Engineer: A phenylalanine on one of the target's helices lies in the middle of this site, flanked by alanines and charged residues. The target is an acyl-CoA thioesterase-like C-terminal domain-containing protein from Brevundimonas sp., and the binder is a 75-residue minibinder.

Target: MFGRNETDRMGVWMRTADGKPLDEARLAFLLDATFPVYWTMLPAPPAVSATADLRYDFFGPVPEDAAPDGWTYFEFVSRDSHGGWTVEDATAWAQDGRPLAVGRQLRKVLAARAPKS

Starting binder: HLKFDTYSFMLYFFSQFYGPEEAEELAEEVLKEQQKELAALEAALEELRKQGPKRFVVNIRKNDGYDIVATPVDN

Predicted complex (target, then binder):
Amino acid sequence: MFGRNETDRMGVWMRTADGKPLDEARLAFLLDATFPVYWTMLPAPPAVSATADLRYDFFGPVPEDAAPDGWTYFEFVSRDSHGGWTVEDATAWAQDGRPLAVGRQLRKVLAARAPKS
Amino acid sequence: HLKFDTYSFMLYFFSQFYGPEEAEELAEEVLKEQQKELAALEAALEELRKQGPKRFVVNIRKNDGYDIVATPVDN
Repeated sequence: MFGRNETDRMGVWMRTADGKPLDEARLAFLLDATFPVYWTMLPAPPAVSATADLRYDFFGPVPEDAAPDGWTYFEFVSRDSHGGWTVEDATAWAQDGRPLAVGRQLRKVLAARAPKS
Repeated sequence: HLKFDTYSFMLYFFSQFYGPEEAEELAEEVLKEQQKELAALEAALEELRKQGPKRFVVNIRKNDGYDIVATPVDN
């Protein structure tokens, strides 16, 4: 799945490892926790990122029944930018399809190579 | 149809680059950091939960830790 093509978007079901019901903190964490589209574009382990700025717009409190077992659907869309900055947009939906939040992560990609072999 | 929790995602990722024992050790380290970030997010969002249903924005700056601000939006 990851790294099989040059797709700039990915849909994925995610939850925190504790398997607890979705709440605001877990939604913010999940919007931040992965960069699956960005990683599918890499030929090697990801470059070290020194700085990240994230903004997530929540449409309201997370409904109690949004994801009782934690599984929440996300779409991540990655874009290249100038000057070594990357942008990743995310959208999250409850299990019944209600939209929960949208977000954007801006990251400075450093030239340092990640460990390999 | 992709489906990962935050541990299984990190384990899958690290397994692409490391042997199974090292991949598990790295994924477990991420799980520890996840708990720290979750605690910080819960603390920052506690005040908003007391204010009732509104739209809000969560901003996170990652430099030497987690600078988290949650701001209600009156739209």

Analyst: That is the target's Phe29. The binder's second helix covers it, the first helix reaches toward target Trp39, and its strands pair with the target's at Trp13 to Arg15 and Ala52 to Phe58. Every structure and outcome here is computed, not measured. Each design is compared with the baseline, the best one so far.

Engineer: How does K3R+R55K+I60R change predicted affinity for the target?

Analyst: It probably leaves it unchanged, so the baseline stays. Binder Arg3 rests on target Trp13 and Trp71 as lysine did, and Lys55 shifts from target Phe59 to Phe58. Binder Arg60 gains a salt bridge to target Asp32 while binder Lys62 loses its own, which may be an even trade.

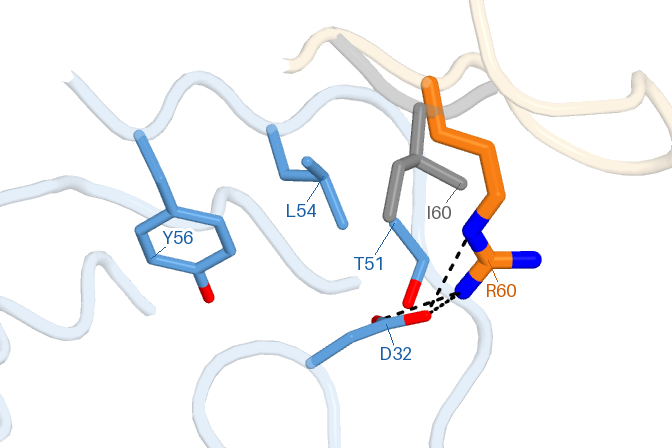
I60R near target Asp32, Leu54 and Tyr56, with the old side chain gray, the new one orange and target residues blue. The close-ups each come from a single predicted structure, whose polar contacts are dashed; only those that persist from model to model count as bonds in the text.

Engineer: So if I introduce F9Y, is binding expected to go down?

Analyst: No, it is predicted to go up, and this becomes the baseline. In the first helix, binder Tyr9 keeps phenylalanine's contact with target Thr34, adds Met14, and hydrogen bonds to the backbone of Phe35. The hydroxyl plausibly anchors the helix on this loop, where binder Met10 and Phe13 now also meet Phe35.

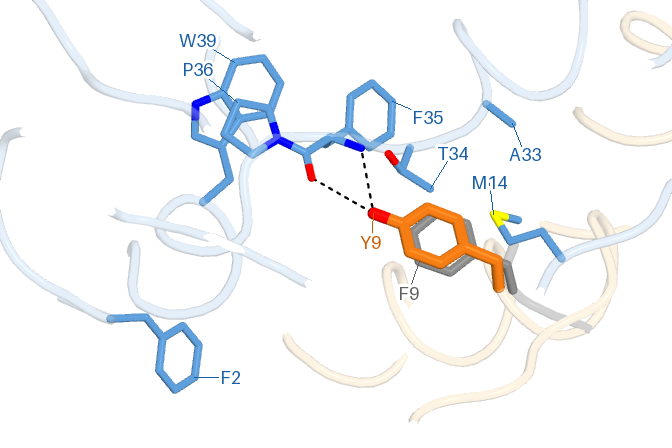
F9Y among target Met14, Thr34, Phe35 and Trp39.

Engineer: Does L31H weaken or strengthen modelled binding?

Analyst: Neither; predicted binding is steady, and the swap is not kept. Leucine and histidine both only graze target Ala17, so this position probably contributes little directly.

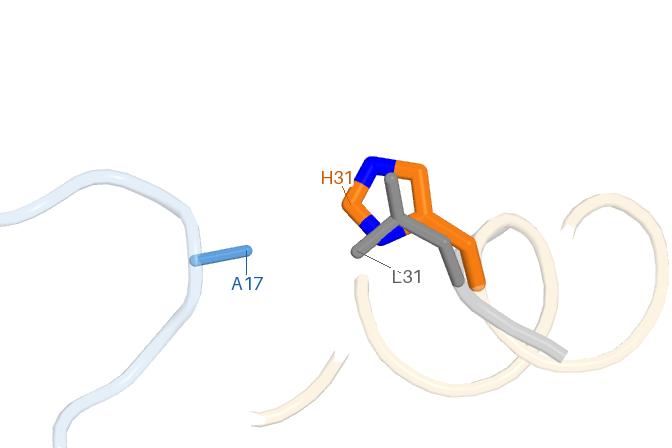
L31H beside target Ala17.

Engineer: Is the binder predicted to bind better or worse after E37K?

Analyst: Worse, by the prediction. Binder Glu37 lies against target Phe29, close to the like-charged Asp32, and lysine keeps the ring contact while forming a salt bridge with Asp32. That looks favorable, but elsewhere binder Gln16, Phe17 and Ile60 lose target Thr40, Pro43 and Tyr56, respectively. Those losses may outweigh the bridge.

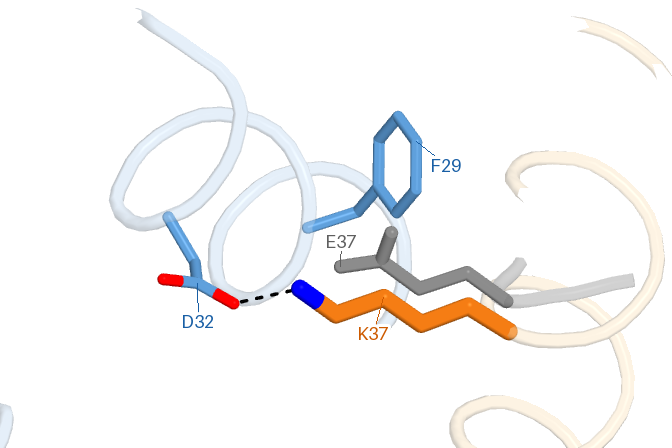
E37K with target Phe29 and Asp32.

Engineer: Classify the effect of Y9F+Y12Q+L31R on computed affinity: enhancing, neutral or detrimental?

Analyst: Detrimental, in the model. Binder Phe9 moves onto target Phe35 and Trp39, giving up Met14, Thr34 and the backbone hydrogen bond. Gln12 and Arg31 lose faint contacts with target Thr40 and Ala17. Given F9Y's result alone, the missing hydroxyl likely contributes.

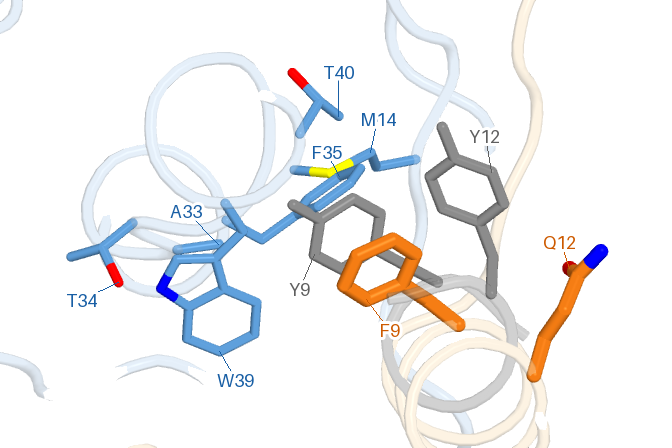
Y9F+Y12Q around target Thr34, Phe35, Trp39 and Thr40.

Engineer: How does F14Y+L31H+G52N change predicted affinity?

Analyst: It probably raises it, and these swaps join Tyr9 in the baseline. Binder Tyr14 brushes target Phe35, where phenylalanine had no stable contact. His31 and Asn52 stay at the fringe of target Ala17 and Pro61. Such light contacts do not explain the gain. L31H is neutral alone, which points to the other swaps or the combination.

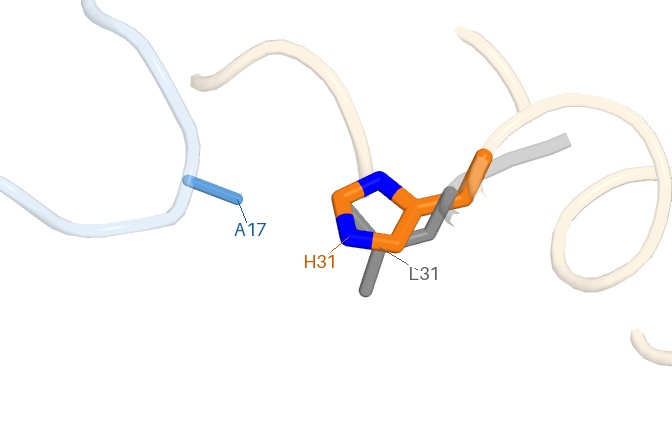
L31H next to target Ala17.

Engineer: If I introduce Y18E+N52D+V58F, does modelled binding go down?

Analyst: Yes, it is predicted to drop sharply. Binder Glu18 loses tyrosine's contact with target Pro45, and Asp52 loses the faint one with Pro61. At binder position 58, phenylalanine keeps valine's backbone bond to target Tyr56 and its contact with target Phe58, but the neighboring binder Phe56 leaves target Glu24. Crowding and the lost proline contact are both plausible causes.

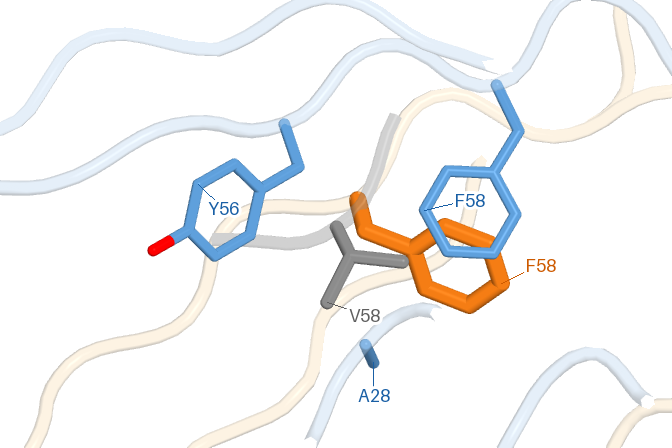
V58F near target Ala28, Tyr56 and Phe58.

Engineer: Is E42N+V58A+R61I expected to weaken or strengthen binding?

Analyst: It weakens predicted binding greatly. Binder Asn42 escapes the like charge of target Asp23 but forfeits the salt bridge to Arg26, and Ile61 forfeits the one to target Asp53. Binder Ala58 loses valine's backbone bond to target Tyr56 and no longer reaches Phe58. Any of these could matter.

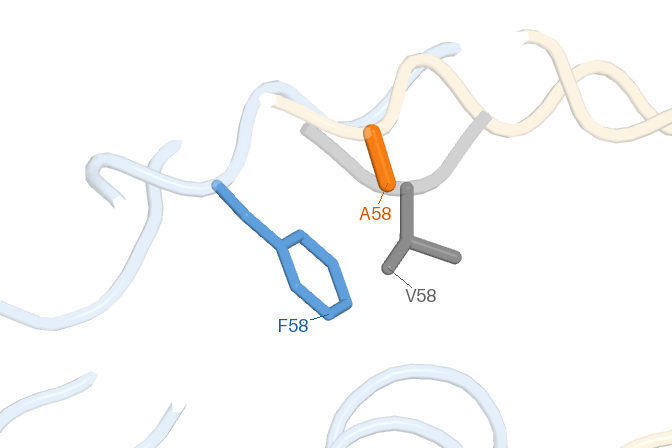
V58A by target Phe58, with the old binder laid onto the new pose.

Engineer: Would it be expected to bind better or worse after F4Y+F56M+I60V?

Analyst: Much worse, the prediction says. Binder Tyr4 keeps its backbone pairing but leaves target Val12. Met56 retains only target Glu24, whereas phenylalanine also met Phe58 and Gly60 and bonded to the Phe58 backbone. Binder Val60 still touches target Leu54 and Tyr56 but loses the backbone bond to Leu54. The modelled strand pairing frays, a likely part of the cost.

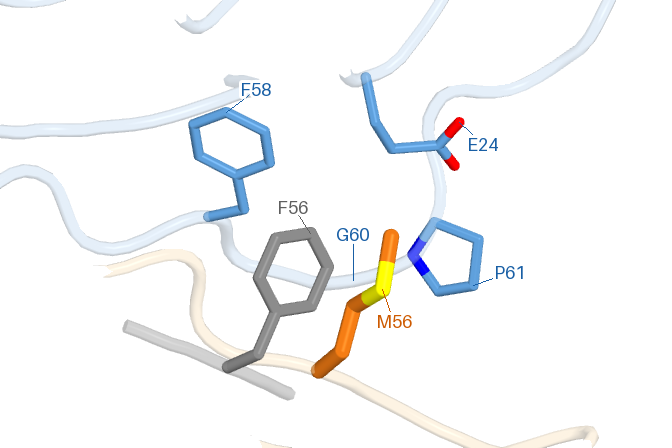
F56M among target Glu24, Phe58, Gly60 and Pro61.

Engineer: Is K3F+Q34I+V57Y enhancing, neutral or detrimental?

Analyst: Strongly detrimental to predicted affinity. Each position keeps its partners: binder Phe3 on target Trp13 and Trp71, Ile34 on Phe29, and Tyr57 on target Arg55, now with Asp57 too. These contacts offer no explanation, though the binder's first helix loses touch with target Thr40, Pro43 and Pro45.

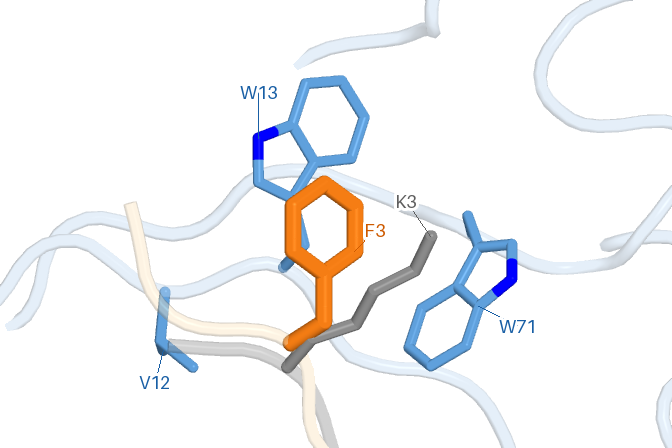
K3F with target Val12, Trp13 and Trp71.

Engineer: How does L2P change computed affinity?

Analyst: It probably leaves it unchanged, so leucine stays. Binder Pro2 gives up target Met10 but keeps Val12 and the backbone bond to Trp13. Proline can still accept a hydrogen bond through its carbonyl, which may be why it is tolerated here.

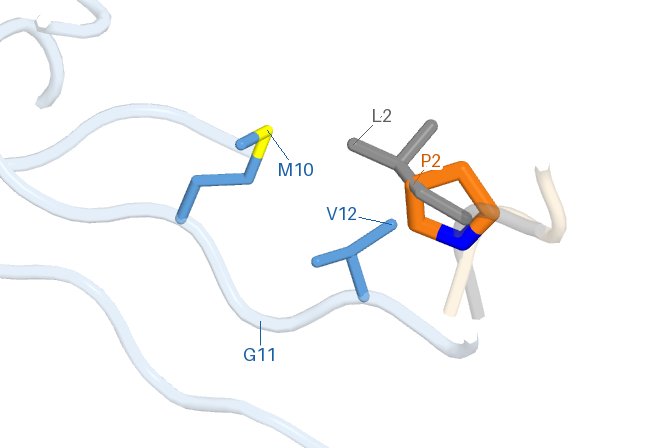
L2P beside target Met10, Gly11 and Val12.

Engineer: So with K3W+Y18V+R49Y, does predicted binding go down?

Analyst: Yes, it is expected to drop. Binder Trp3 keeps lysine's tryptophan partners, while Val18 loses target Pro45. In the second helix, Tyr49 trades arginine's salt bridges with target Asp23 and Glu24 for hydrogen bonds to Glu24 and the Ala25 backbone. A positive charge may suit that acidic patch better, though the swaps cannot be separated.

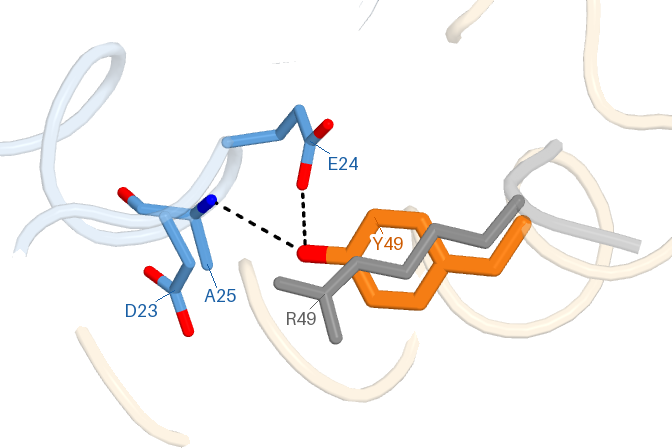
R49Y facing target Asp23, Glu24 and Ala25.

Engineer: Does F4Y+Y12S+N52G weaken or strengthen modelled binding?

Analyst: It weakens it, in the prediction. Binder Tyr4 holds target Val12 and Trp13 but loses the backbone bond to Arg15. Ser12 and Gly52 lose their light touches on target Thr40 and Pro61. Shorter strand pairing could be responsible, as could undoing G52N.

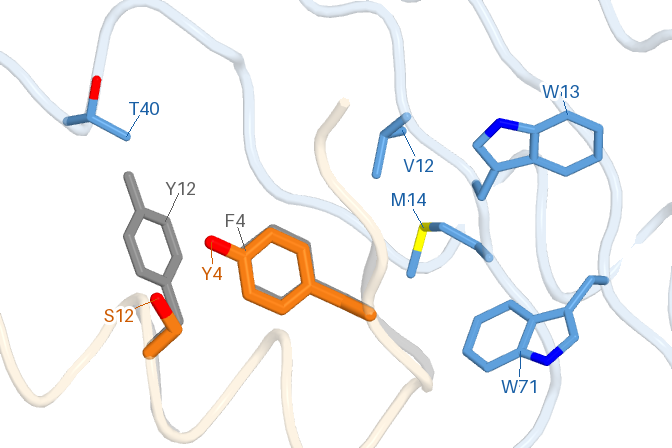
F4Y+Y12S near target Val12, Trp13, Met14 and Thr40.

Engineer: Is it predicted to bind better or worse after F13I+Y14V+N52V?

Analyst: Far worse, the model suggests. Binder Phe13 spans target Phe35, Trp39, Thr40 and Pro45, while isoleucine reaches only Trp39. Val14 touches target Leu42 instead of Phe35, and Val52 has no lasting contact. Losing a broad ring from this largely nonpolar patch is a plausible cause, though it is not tested alone.

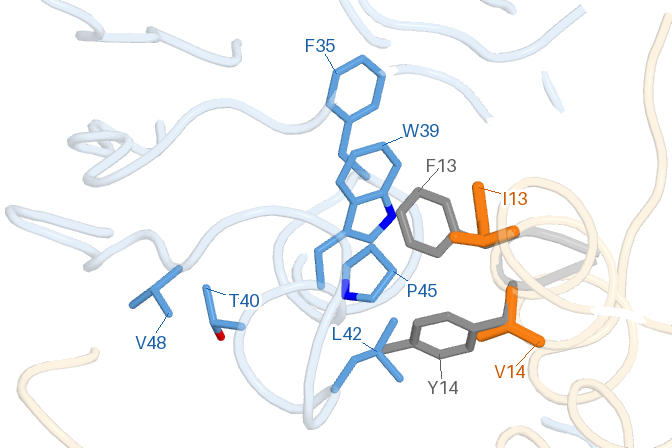
F13I+Y14V among target Phe35, Trp39, Thr40, Leu42 and Pro45.

Engineer: Classify Y18I+Q34V+L41Y: enhancing, neutral or detrimental?

Analyst: Heavily detrimental, as computed. Binder Ile18 loses target Pro45, and Val34 stays on Phe29. Tyr41 keeps leucine's place against target Ala25, Ala28 and Phe29 and adds a hydrogen bond to Asp32. Yet binder Tyr9 loses its bond to the Phe35 backbone, so the bulkier ring at 41 may be shifting the binder.

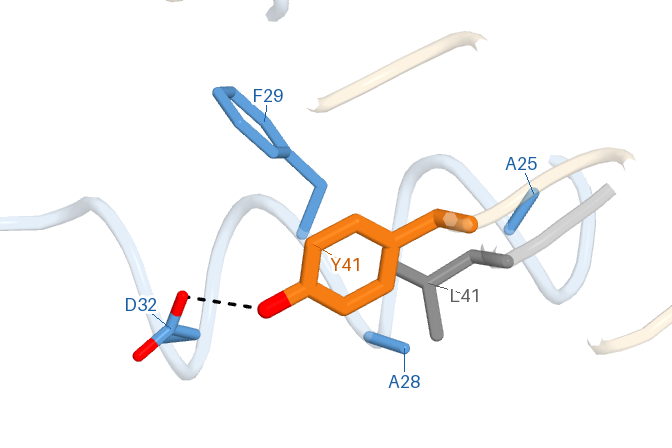
L41Y against target Ala25, Ala28, Phe29 and Asp32.

Engineer: How does F4W+L38F+K54F change predicted affinity?

Analyst: It probably lowers it a great deal. Binder Trp4 stays on target Val12 but loses the backbone bond to Arg15. Phe38 keeps leucine's partners, target Ala25, Arg26 and Phe29, and Phe54 loses lysine's slight contact with the target's Phe59 to Pro61 loop. Binder Tyr9 and Phe13 also slip off target Thr34 and Phe35, perhaps because the larger side chains disturb the fit.

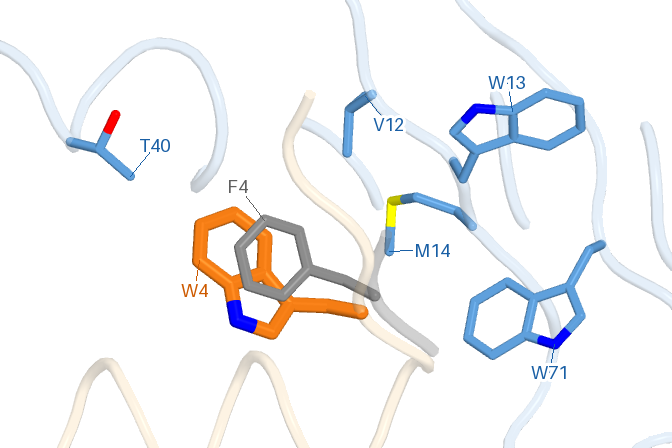
F4W near target Val12, Trp13 and Met14.

Engineer: If I introduce F56N, is binding expected to go down?

Analyst: Yes, predicted binding drops. Binder Phe56 covers target Glu24, Phe58 and Gly60, while asparagine only skims Phe58 and loses the backbone bond to it. Further along, binder Ile60 loses its backbone bond to target Leu54. This lone swap suggests that the ring helps hold the strand in place.

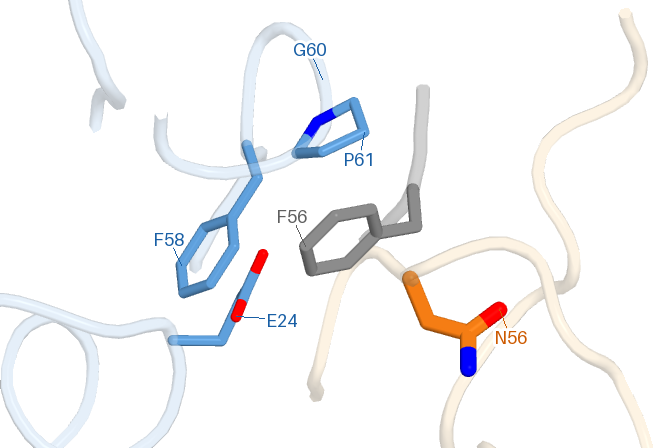
F56N with target Glu24, Phe58, Gly60 and Pro61.

Engineer: Which design is best overall, and what does this target want?

Analyst: The best carries F9Y+F14Y+L31H+G52N. It is predicted to bind far better than the start, with a confidently modelled interface.

Final binder: HLKFDTYSYMLYFYSQFYGPEEAEELAEEVHKEQQKELAALEAALEELRKQNPKRFVVNIRKNDGYDIVATPVDN

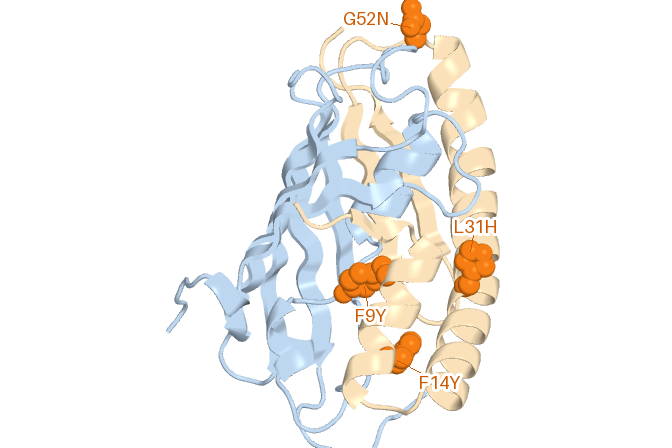
The whole final complex, with the target pale blue, the binder pale orange and side chains that differ from the start as orange spheres.

Analyst: The predictions favor backbone pairing at both target strands, with aromatic support. Single swaps give the firmest evidence: binder Phe56 against target Phe58, and Tyr9 bonding to the target's Phe35 backbone. Combined swaps suggest keeping binder Phe4 beside target Val12, Phe13 across Phe35 and Trp39, Tyr18 on Pro45, and Val58 and Ile60 along the paired strand.

Over target Ala25 and Phe29, they lean toward leucines at binder positions 38 and 41. Around that patch, the best design matches charges, pairing binder Glu42 with target Arg26, Arg49 with Asp23 and Glu24, Arg61 with Asp53, and Lys62 with Asp32. Binder positions 2 and 31 tolerate some change.

The predictions argue against shrinking the aromatic anchors and, less directly, against enlarging binder positions 4, 38, 41 and 58. They also disfavor Lys37 despite its salt bridge: a new contact is no sure gain when the first helix or strand pairing loses contacts elsewhere.